# Designing an antibody Fv against a bacterial carrier domain-containing protein

Target, a bacterial carrier domain-containing protein: MLEKVRGIAADVLQVGTGEITPQSSTETIEGWDSLRHLSLILAFEQEFGVQFEPEDIDSMNSVERIVGVLEAKLDHRA

Starting Fv, numbered sequentially along each chain: VH: QVQLVESGGNVVQPGRSLRLSCTASGFTFSKNYMHWVRQAPDKGLEWVAIILYGGSGKFYADSVKGRFTISRDNSKDTLYLQMNSLRAEDTAVYYCAKLPTSGGQEDGKDVWGQGTTVTVSS VL: DIQMTQSPSTLSASVGDRVTITCRASQSVISLFAWYQQKPGKAPKLLIYKASSLGSGVPSRFSGSGSGTEFTLTISGLQPDDFATYYCQQFYDGFTFGQGTKVEIK

Predicted starting complex, target first:
Amino acid sequence: MLEKVRGIAADVLQVGTGEITPQSSTETIEGWDSLRHLSLILAFEQEFGVQFEPEDIDSMNSVERIVGVLEAKLDHRA
Amino acid sequence: QVQLVESGGNVVQPGRSLRLSCTASGFTFSKNYMHWVRQAPDKGLEWVAIILYGGSGKFYADSVKGRFTISRDNSKDTLYLQMNSLRAEDTAVYYCAKLPTSGGQEDGKDVWGQGTTVTVSS
Amino acid sequence: DIQMTQSPSTLSASVGDRVTITCRASQSVISLFAWYQQKPGKAPKLLIYKASSLGSGVPSRFSGSGSGTEFTLTISGLQPDDFATYYCQQFYDGFTFGQGTKVEIK
């Protein structure tokens, strides 16, 4: 899960994968603004075949939080 | 039957306002991102705006930013476009659309309305 | 804004031909990319999403490839129903469409 999320985030945010840690966030990555956040949401929805709720979207402001939301969505589906 | 139906298109003078509506049926409107896309006569498609479900996330093409406002009423399954300070270049057929960006089991499906025509001329 | 440039703008082809349309983005859009078909007087219809995934109900003669800045739509064995205008769209930064490619009967 984490490695897949890191790869997608690196691609969308246009940074090296080595710059993406679980603590990477909208506050630590300069290019992670509101429009790029929408791009991330779209990429994760397409990759994992999920649909985020509005409250999920607001809480997904770091890599570790994104992983947590995705795990909850996929476990709830299973 | 999955359907989107636009309304509110009209002929207006430059500088005037119009409000377009789009009524959805046959799918859960409140759980879908919604778009407006327009097409000028004999021209290509131009994306206009998106609204996320819940209504808080709204994004616009540069050509309409500051003049158009997208909104939705999930209790009425209805999407809106408020168009202010209309210009001749806003003349187009306006489509509302559910595009393939939503994820989930609806991946790979789009829904478009028939379009509503806005003509801005003196 | 990301500019999407399609080529060619118009092409003439015969039934049975293999047709290739390209779309070039002014910057990388990774695979946040789709192809649409539109016939005169009708709304567009999705063909390909995620750059290479076939849309629901779309015939297998349509295929998409590419990532980053260059994308290709291929129609293998052109049918009469395929004479239409084709649009690419990116949804990486905004949701801009290409200018369109009209496929005409030769």

All structures and effects on binding were computed with a model, not measured.

## 1. Light S28T

We began with light S28T, which was predicted to leave binding about the same. This CDR-L1 serine only grazed target Q14, and threonine made no lasting contact, so the extra methyl group apparently had little to work with. The starting Fv remained our working design.

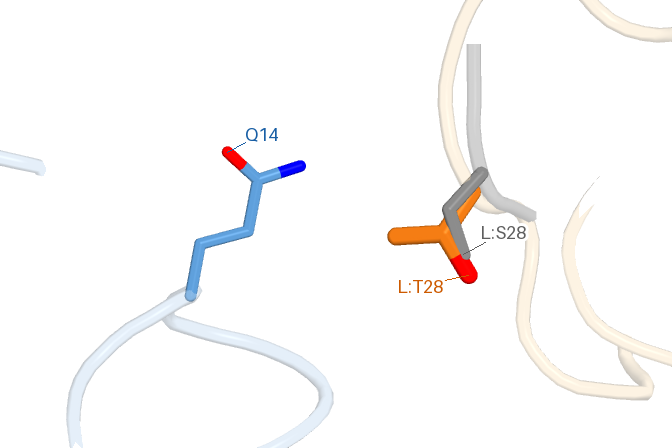
Light S28T near target Q14, with the old side chain gray, the new one orange and target residues blue. Throughout, dashed lines are the polar contacts of just the one model drawn; the description keeps to bonds found in a majority of the models.

## 2. Heavy S102D

The calculation was also indifferent to heavy S102D, in CDR-H3. Serine had brushed target E45, V50 and Q51. Aspartate rested against E45, but that brought like charges together, and repulsion may have offset the closer contact. We kept the serine.

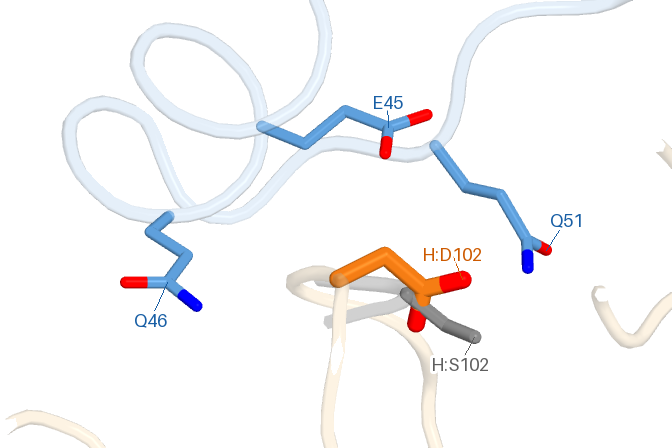
Heavy S102D with target E45, Q46 and Q51.

## 3. Heavy F59W + heavy S102A + heavy G104W + light Y92W

Heavy F59W + heavy S102A + heavy G104W + light Y92W was expected to reduce affinity and was dropped. Originally, heavy F59 covered target S34, L35 and L38, heavy S102 skimmed the surface, and heavy G104 made a backbone hydrogen bond with target V50. Light Y92 hydrogen-bonded to target V12, Q14, R36 and S39.

The variant could not be placed reliably on the target. The bulky tryptophans may have crowded the interface, but we could not single out any change.

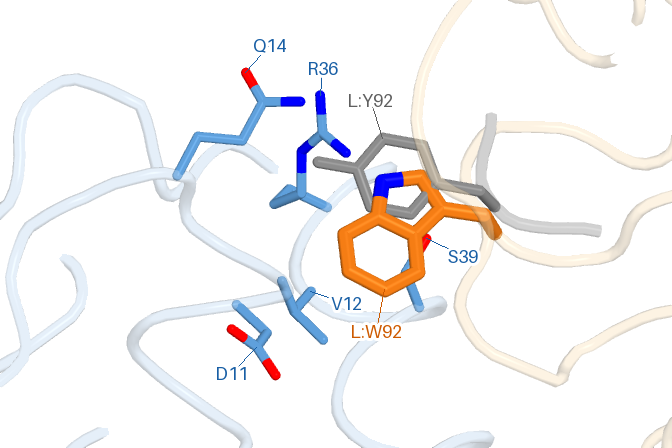
Light Y92W with target D11, V12, Q14, R36 and S39.

## 4. Light F91Y

Light F91Y, in CDR-L3, was disfavored by the calculation. Phenylalanine had leaned on target Q46, while the tyrosine variant gave no trustworthy complex. Perhaps there was no room or bonding partner for the added hydroxyl. The working design stood.

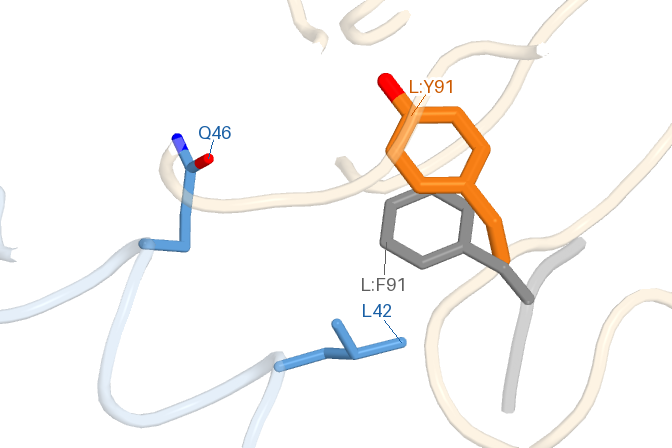
Light F91Y beside target L42 and Q46.

## 5. Heavy Y33N

With heavy Y33N, the Fv was expected to be a weaker binder. This CDR-H1 tyrosine lay against target L42 and hydrogen-bonded to target E45. The variant's binding geometry was uncertain, but asparagine is much shorter and has no ring, so it probably could not do both jobs. Tyrosine stayed.

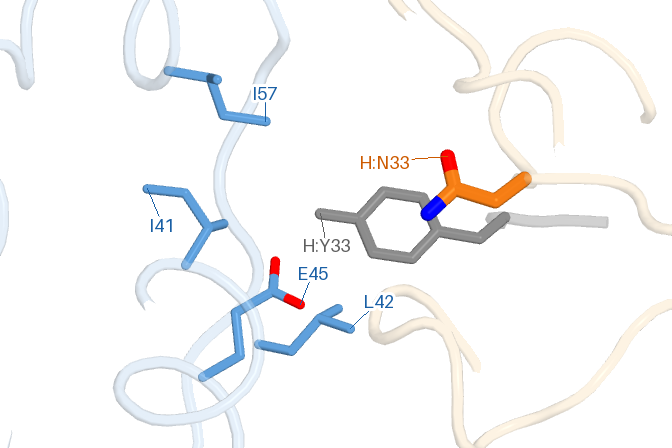
Heavy Y33N with target I41, L42, E45 and I57.

## 6. Light G94R

Next came light G94R, which was predicted to boost binding. The CDR-L3 glycine had scarcely reached target L35. Arginine settled against it, and nearby light Y92 gained side-on contact with target S39.

Why would a charged residue suit a leucine? Arginine has a long hydrocarbon stem, which plausibly covered the greasy surface, and no salt bridge appeared. This variant became the working design.

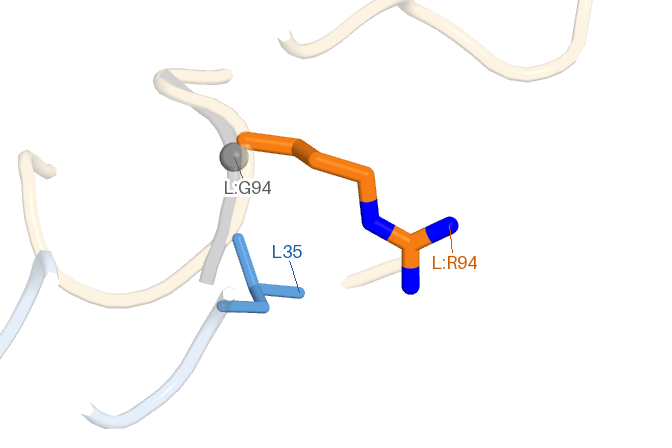
Light G94R next to target L35.

## 7. Heavy T101Q

Heavy T101Q was expected to enhance affinity, and we carried it forward too. In the working design, this CDR-H3 threonine no longer had a consistent target contact. The longer glutamine just reached target E45 and Q51, while light S31 gained a backbone hydrogen bond to target Q46. With so little direct contact, the benefit may have come from how the whole Fv was seated.

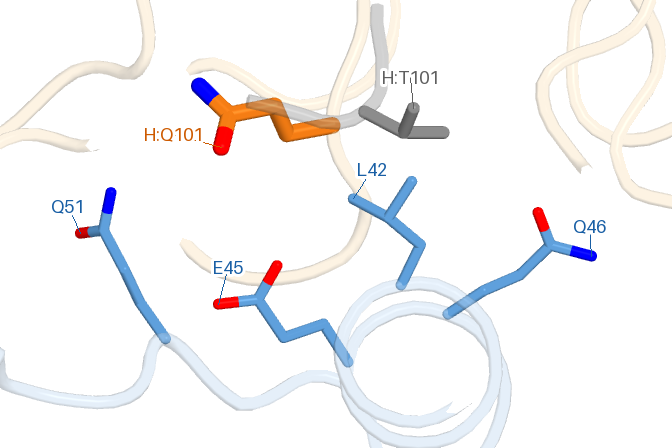
Heavy T101Q with target L42, E45, Q46 and Q51.

## 8. Heavy L52M

The calculation disfavored heavy L52M, in CDR-H2. Methionine preserved leucine's contact with target L38 and extended to I57, and heavy Y33 also picked up L38. But heavy Y33 lost its hydrogen bond to target E45, light L32 left target Q46, and light D93 left target L35. The extra reach seemed to unsettle more than it added, so leucine remained.

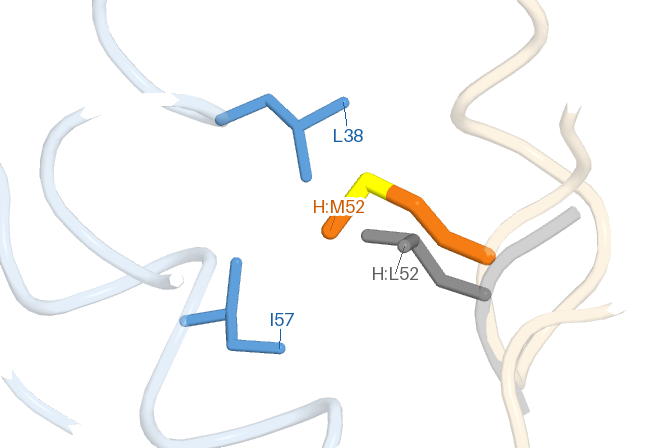
Heavy L52M with target L38 and I57.

## 9. Heavy Y53M + heavy F59L + heavy S102T + light I30L

Heavy Y53M + heavy F59L + heavy S102T + light I30L was predicted to diminish binding sharply. Heavy M53 stayed on target Q51 and E53 but gave up P54 and the hydrogen bond to the F52 backbone. Heavy L59 lost target S34, and heavy T102 lost serine's hydrogen bond to the target Q46 backbone. Light L30 shifted from target D11 and V12 to I8.

Light D93 gained a hydrogen bond to target S39, but other CDR-L3 contacts fell away. The cost could not be assigned to any one change, and none was kept.

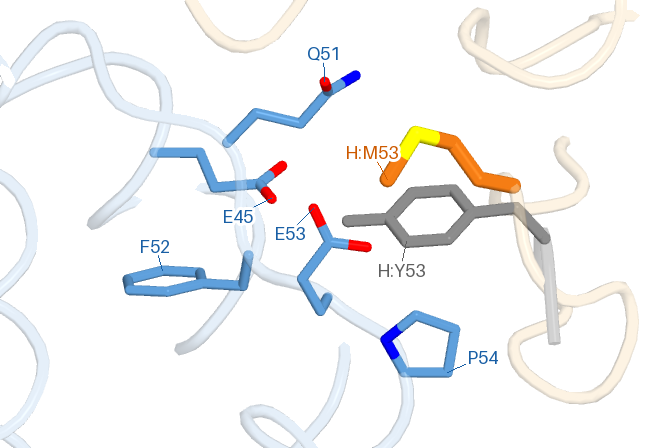
Heavy Y53M with target E45, Q51, F52, E53 and P54.

## 10. Light Y92L

On its own, light Y92L was expected to reduce affinity. Leucine still touched target V12 and S39 and kept the backbone hydrogen bond to S39. However, tyrosine's hydrogen bond to the V12 backbone and its contact with target R36 disappeared, and light I30 slipped off V12. In this setting, the ring's reach and hydroxyl seemed useful, and the working design kept them.

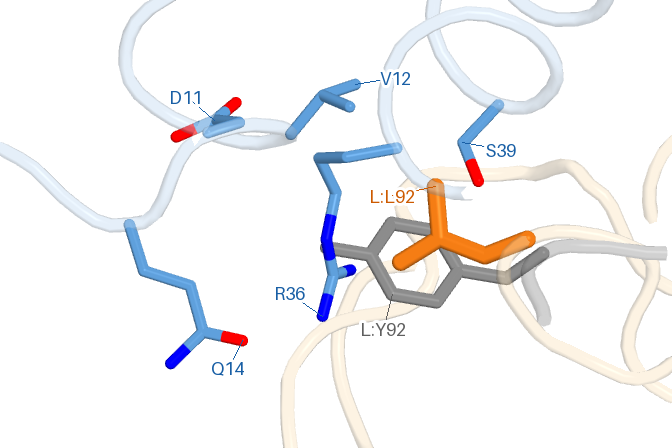
Light Y92L with target D11, V12, Q14, R36 and S39.

## 11. Heavy I50L

Heavy I50L made no clear difference to predicted affinity. At this CDR-H2 position, leucine met target L38 more fully than isoleucine had, but light D93 lost target L35. That looked like an even trade, and we did not adopt it.

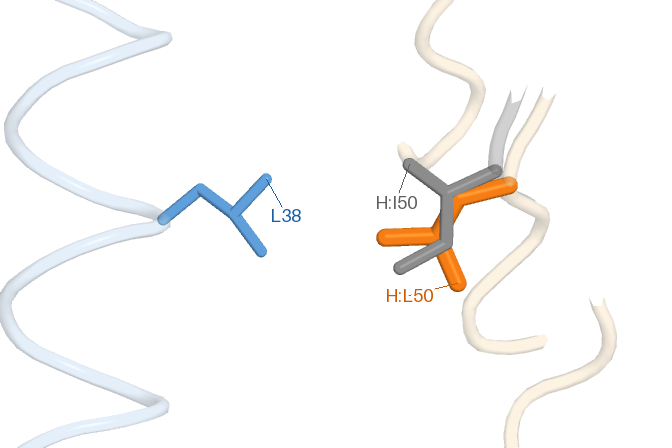
Heavy I50L beside target L38.

## 12. Light F95M

Light F95M was expected to make a weaker binder. The CDR-L3 phenylalanine bridged target L38 and L42, whereas methionine only skimmed L42. Light I30 also lost target V12, and light Y92 loosened against target S39. A broad, rigid ring presumably covered these leucines better than a flexible chain, and it stayed.

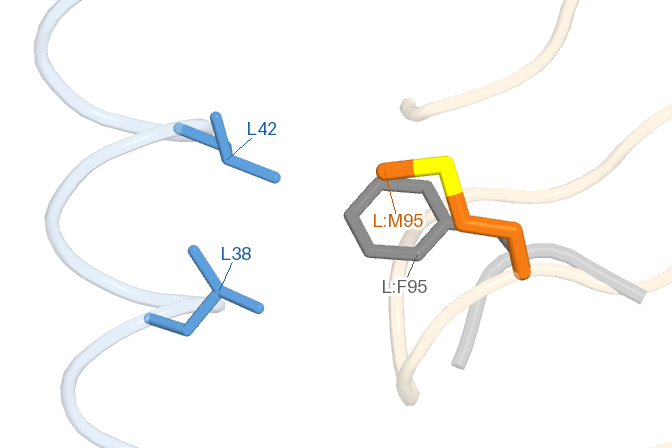
Light F95M with target L38 and L42.

## 13. Light L32I

For light L32I, the model predicted greatly diminished binding. This CDR-L1 leucine nestled against target L42, A43 and Q46, and isoleucine held only A43. Light I30 lost target D11 and V12, and light Y92 sat less closely on target S39. Isoleucine weighs the same but branches nearer the backbone, so shape was the likely problem. We retained leucine.

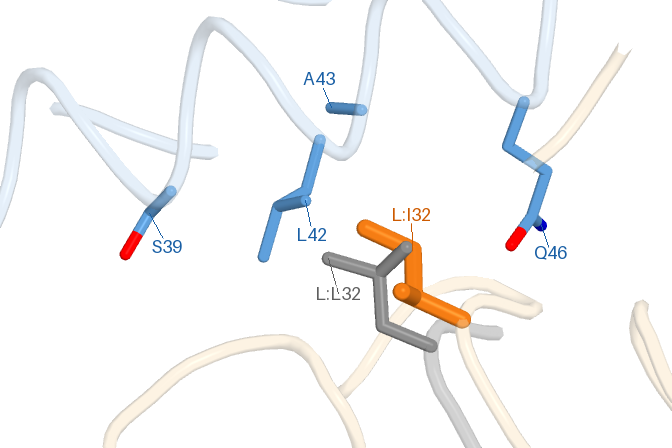
Light L32I with target S39, L42, A43 and Q46.

## 14. Heavy Y53E + heavy G103F + light Y92L + light R94A

Heavy Y53E + heavy G103F + light Y92L + light R94A was strongly disfavored by the calculation and set aside. Heavy E53 retained only target P54, while heavy F103 met target Q46 in place of glycine's faint contacts around E45. Light L92 again lost target R36 and the hydrogen bond to V12, and light A94 hardly reached target L35.

Removing the helpful arginine probably hurt, as might adding a glutamate near acidic target E53, but these effects could not be separated.

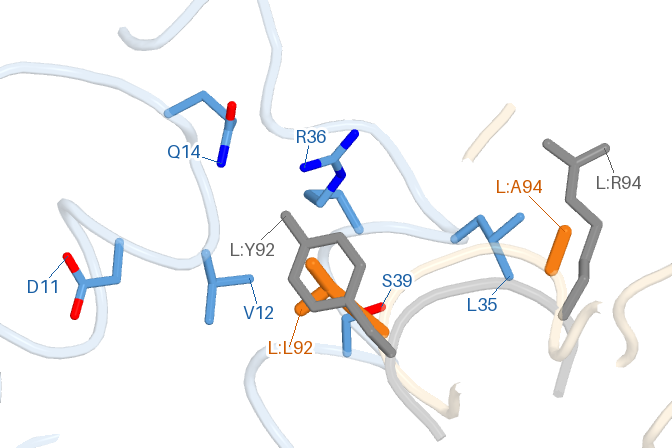
Light Y92L + light R94A with target D11, V12, Q14, L35, R36 and S39.

## 15. Heavy Y53L + heavy G54D + light F91L + light Y92L

Heavy Y53L + heavy G54D + light F91L + light Y92L was expected to enhance affinity and became the working design. Heavy D54 rested on target P54, which glycine had only brushed. Heavy L53 gave up tyrosine's hydrogen bond and merely grazed target Q51 and F52. Light L91, like the phenylalanine just before it, made faint contact with target L42. Light L92 held only target S39, and light F95 lost target L38.

These contacts, mostly losses, did not explain the gain, and no single change could take the credit. Light Y92L had been disfavored alone, so either its effect depended on context or the other changes outweighed it.

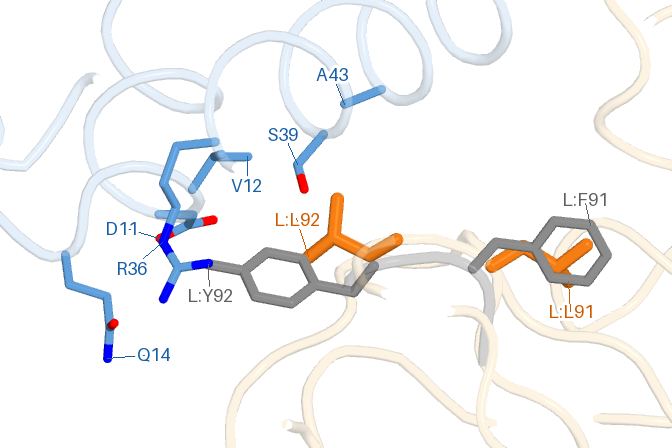
Light Y92L + light F91L with target D11, V12, Q14, R36, S39 and A43.

## 16. Light L92D

Light L92D was predicted to diminish binding substantially. The backbone hydrogen bond to target S39 survived, but leucine's close fit against that residue did not. Light D93 lost target L35, although light F95 regained target L38. Aspartate probably paid a price for shedding water where the uncharged leucine and tyrosine had sat, so leucine stayed.

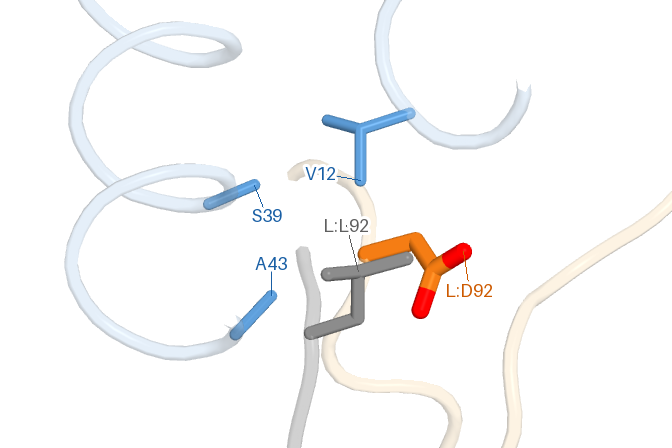
Light L92D with target V12, S39 and A43.

## 17. Heavy L52E

The heavy L52E variant was expected to be a much weaker binder and was discarded. Glutamate all but let go of target L38. Heavy Y33 and heavy I50 closed in on L38, but Y33 lost its hold on target E45, hydrogen bond included. Methionine had broken that same bond, suggesting that leucine's shape helped position Y33, and a charge facing hydrophobic L38 likely added to the cost.

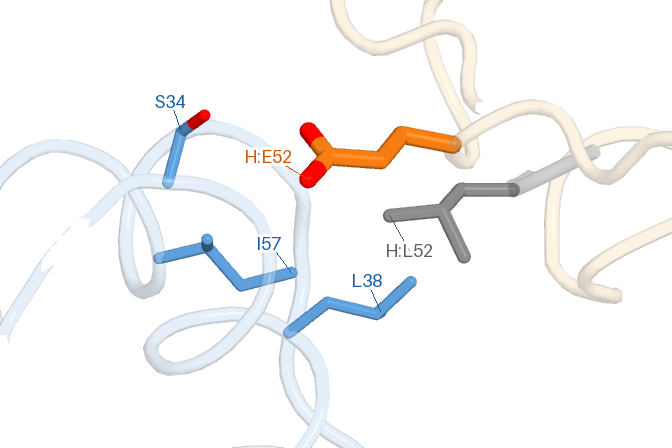
Heavy L52E with target S34, L38 and I57.

## 18. Heavy S56D

Heavy S56D left predicted binding essentially unchanged. The CDR-H2 serine had only a glancing contact with target P54, and aspartate had no stable partner, as one might expect at the rim of an interface. The working design was unaltered.

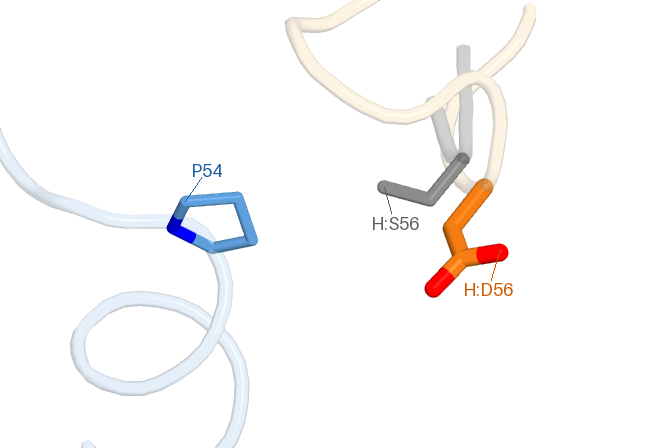
Heavy S56D near target P54.

## What the predictions favored

The best design was variant 15, carrying heavy Y53L + heavy G54D + heavy T101Q + light F91L + light Y92L + light R94 in place of the original glycine. It was expected to be a far stronger binder than the starting Fv, and its interface was modelled with confidence.

Final sequence: VH: QVQLVESGGNVVQPGRSLRLSCTASGFTFSKNYMHWVRQAPDKGLEWVAIILLDGSGKFYADSVKGRFTISRDNSKDTLYLQMNSLRAEDTAVYYCAKLPQSGGQEDGKDVWGQGTTVTVSS VL: DIQMTQSPSTLSASVGDRVTITCRASQSVISLFAWYQQKPGKAPKLLIYKASSLGSGVPSRFSGSGSGTEFTLTISGLQPDDFATYYCQQLLDRFTFGQGTKVEIK

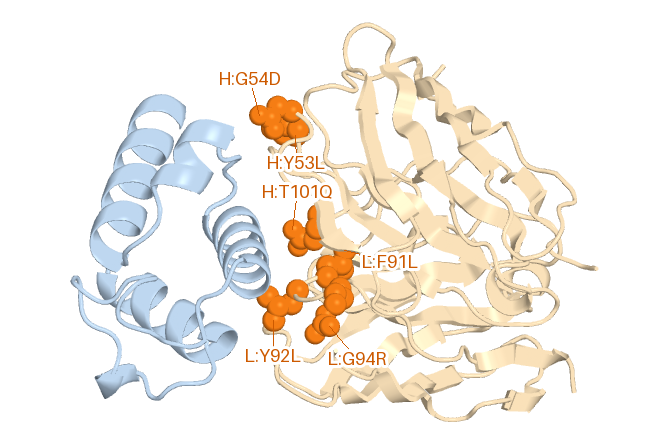
The final complex, with the target pale blue, the binder pale orange and side chains that differ from the start as orange spheres.

So what did this target want? Above all, the predictions favored well-fitted nonpolar cover for its helical L35, L38 and L42. That meant leucines at heavy 52 and light 32, phenylalanine at light 95, and arginine's long side chain at light 94, with heavy F59 lying across the patch. Tyrosine at heavy 33 joined this cover to a hydrogen bond with target E45.

Around that core, the backbones of heavy K31, light S31 and light L92 hydrogen-bonded to target Q51, Q46 and S39, respectively. Glutamine was favored at heavy 101. Leucines at heavy 53, light 91 and light 92, with aspartate at heavy 54, were favored only as a set.

The calculation argued against acidic side chains at heavy 52 and light 92, a hydroxyl on the ring at light 91, and shortening heavy Y33. Even conservative swaps at heavy 52, light 32 and light 95 were disfavored, while the changes tried at the rim, light 28 and heavy 56, made little predicted difference.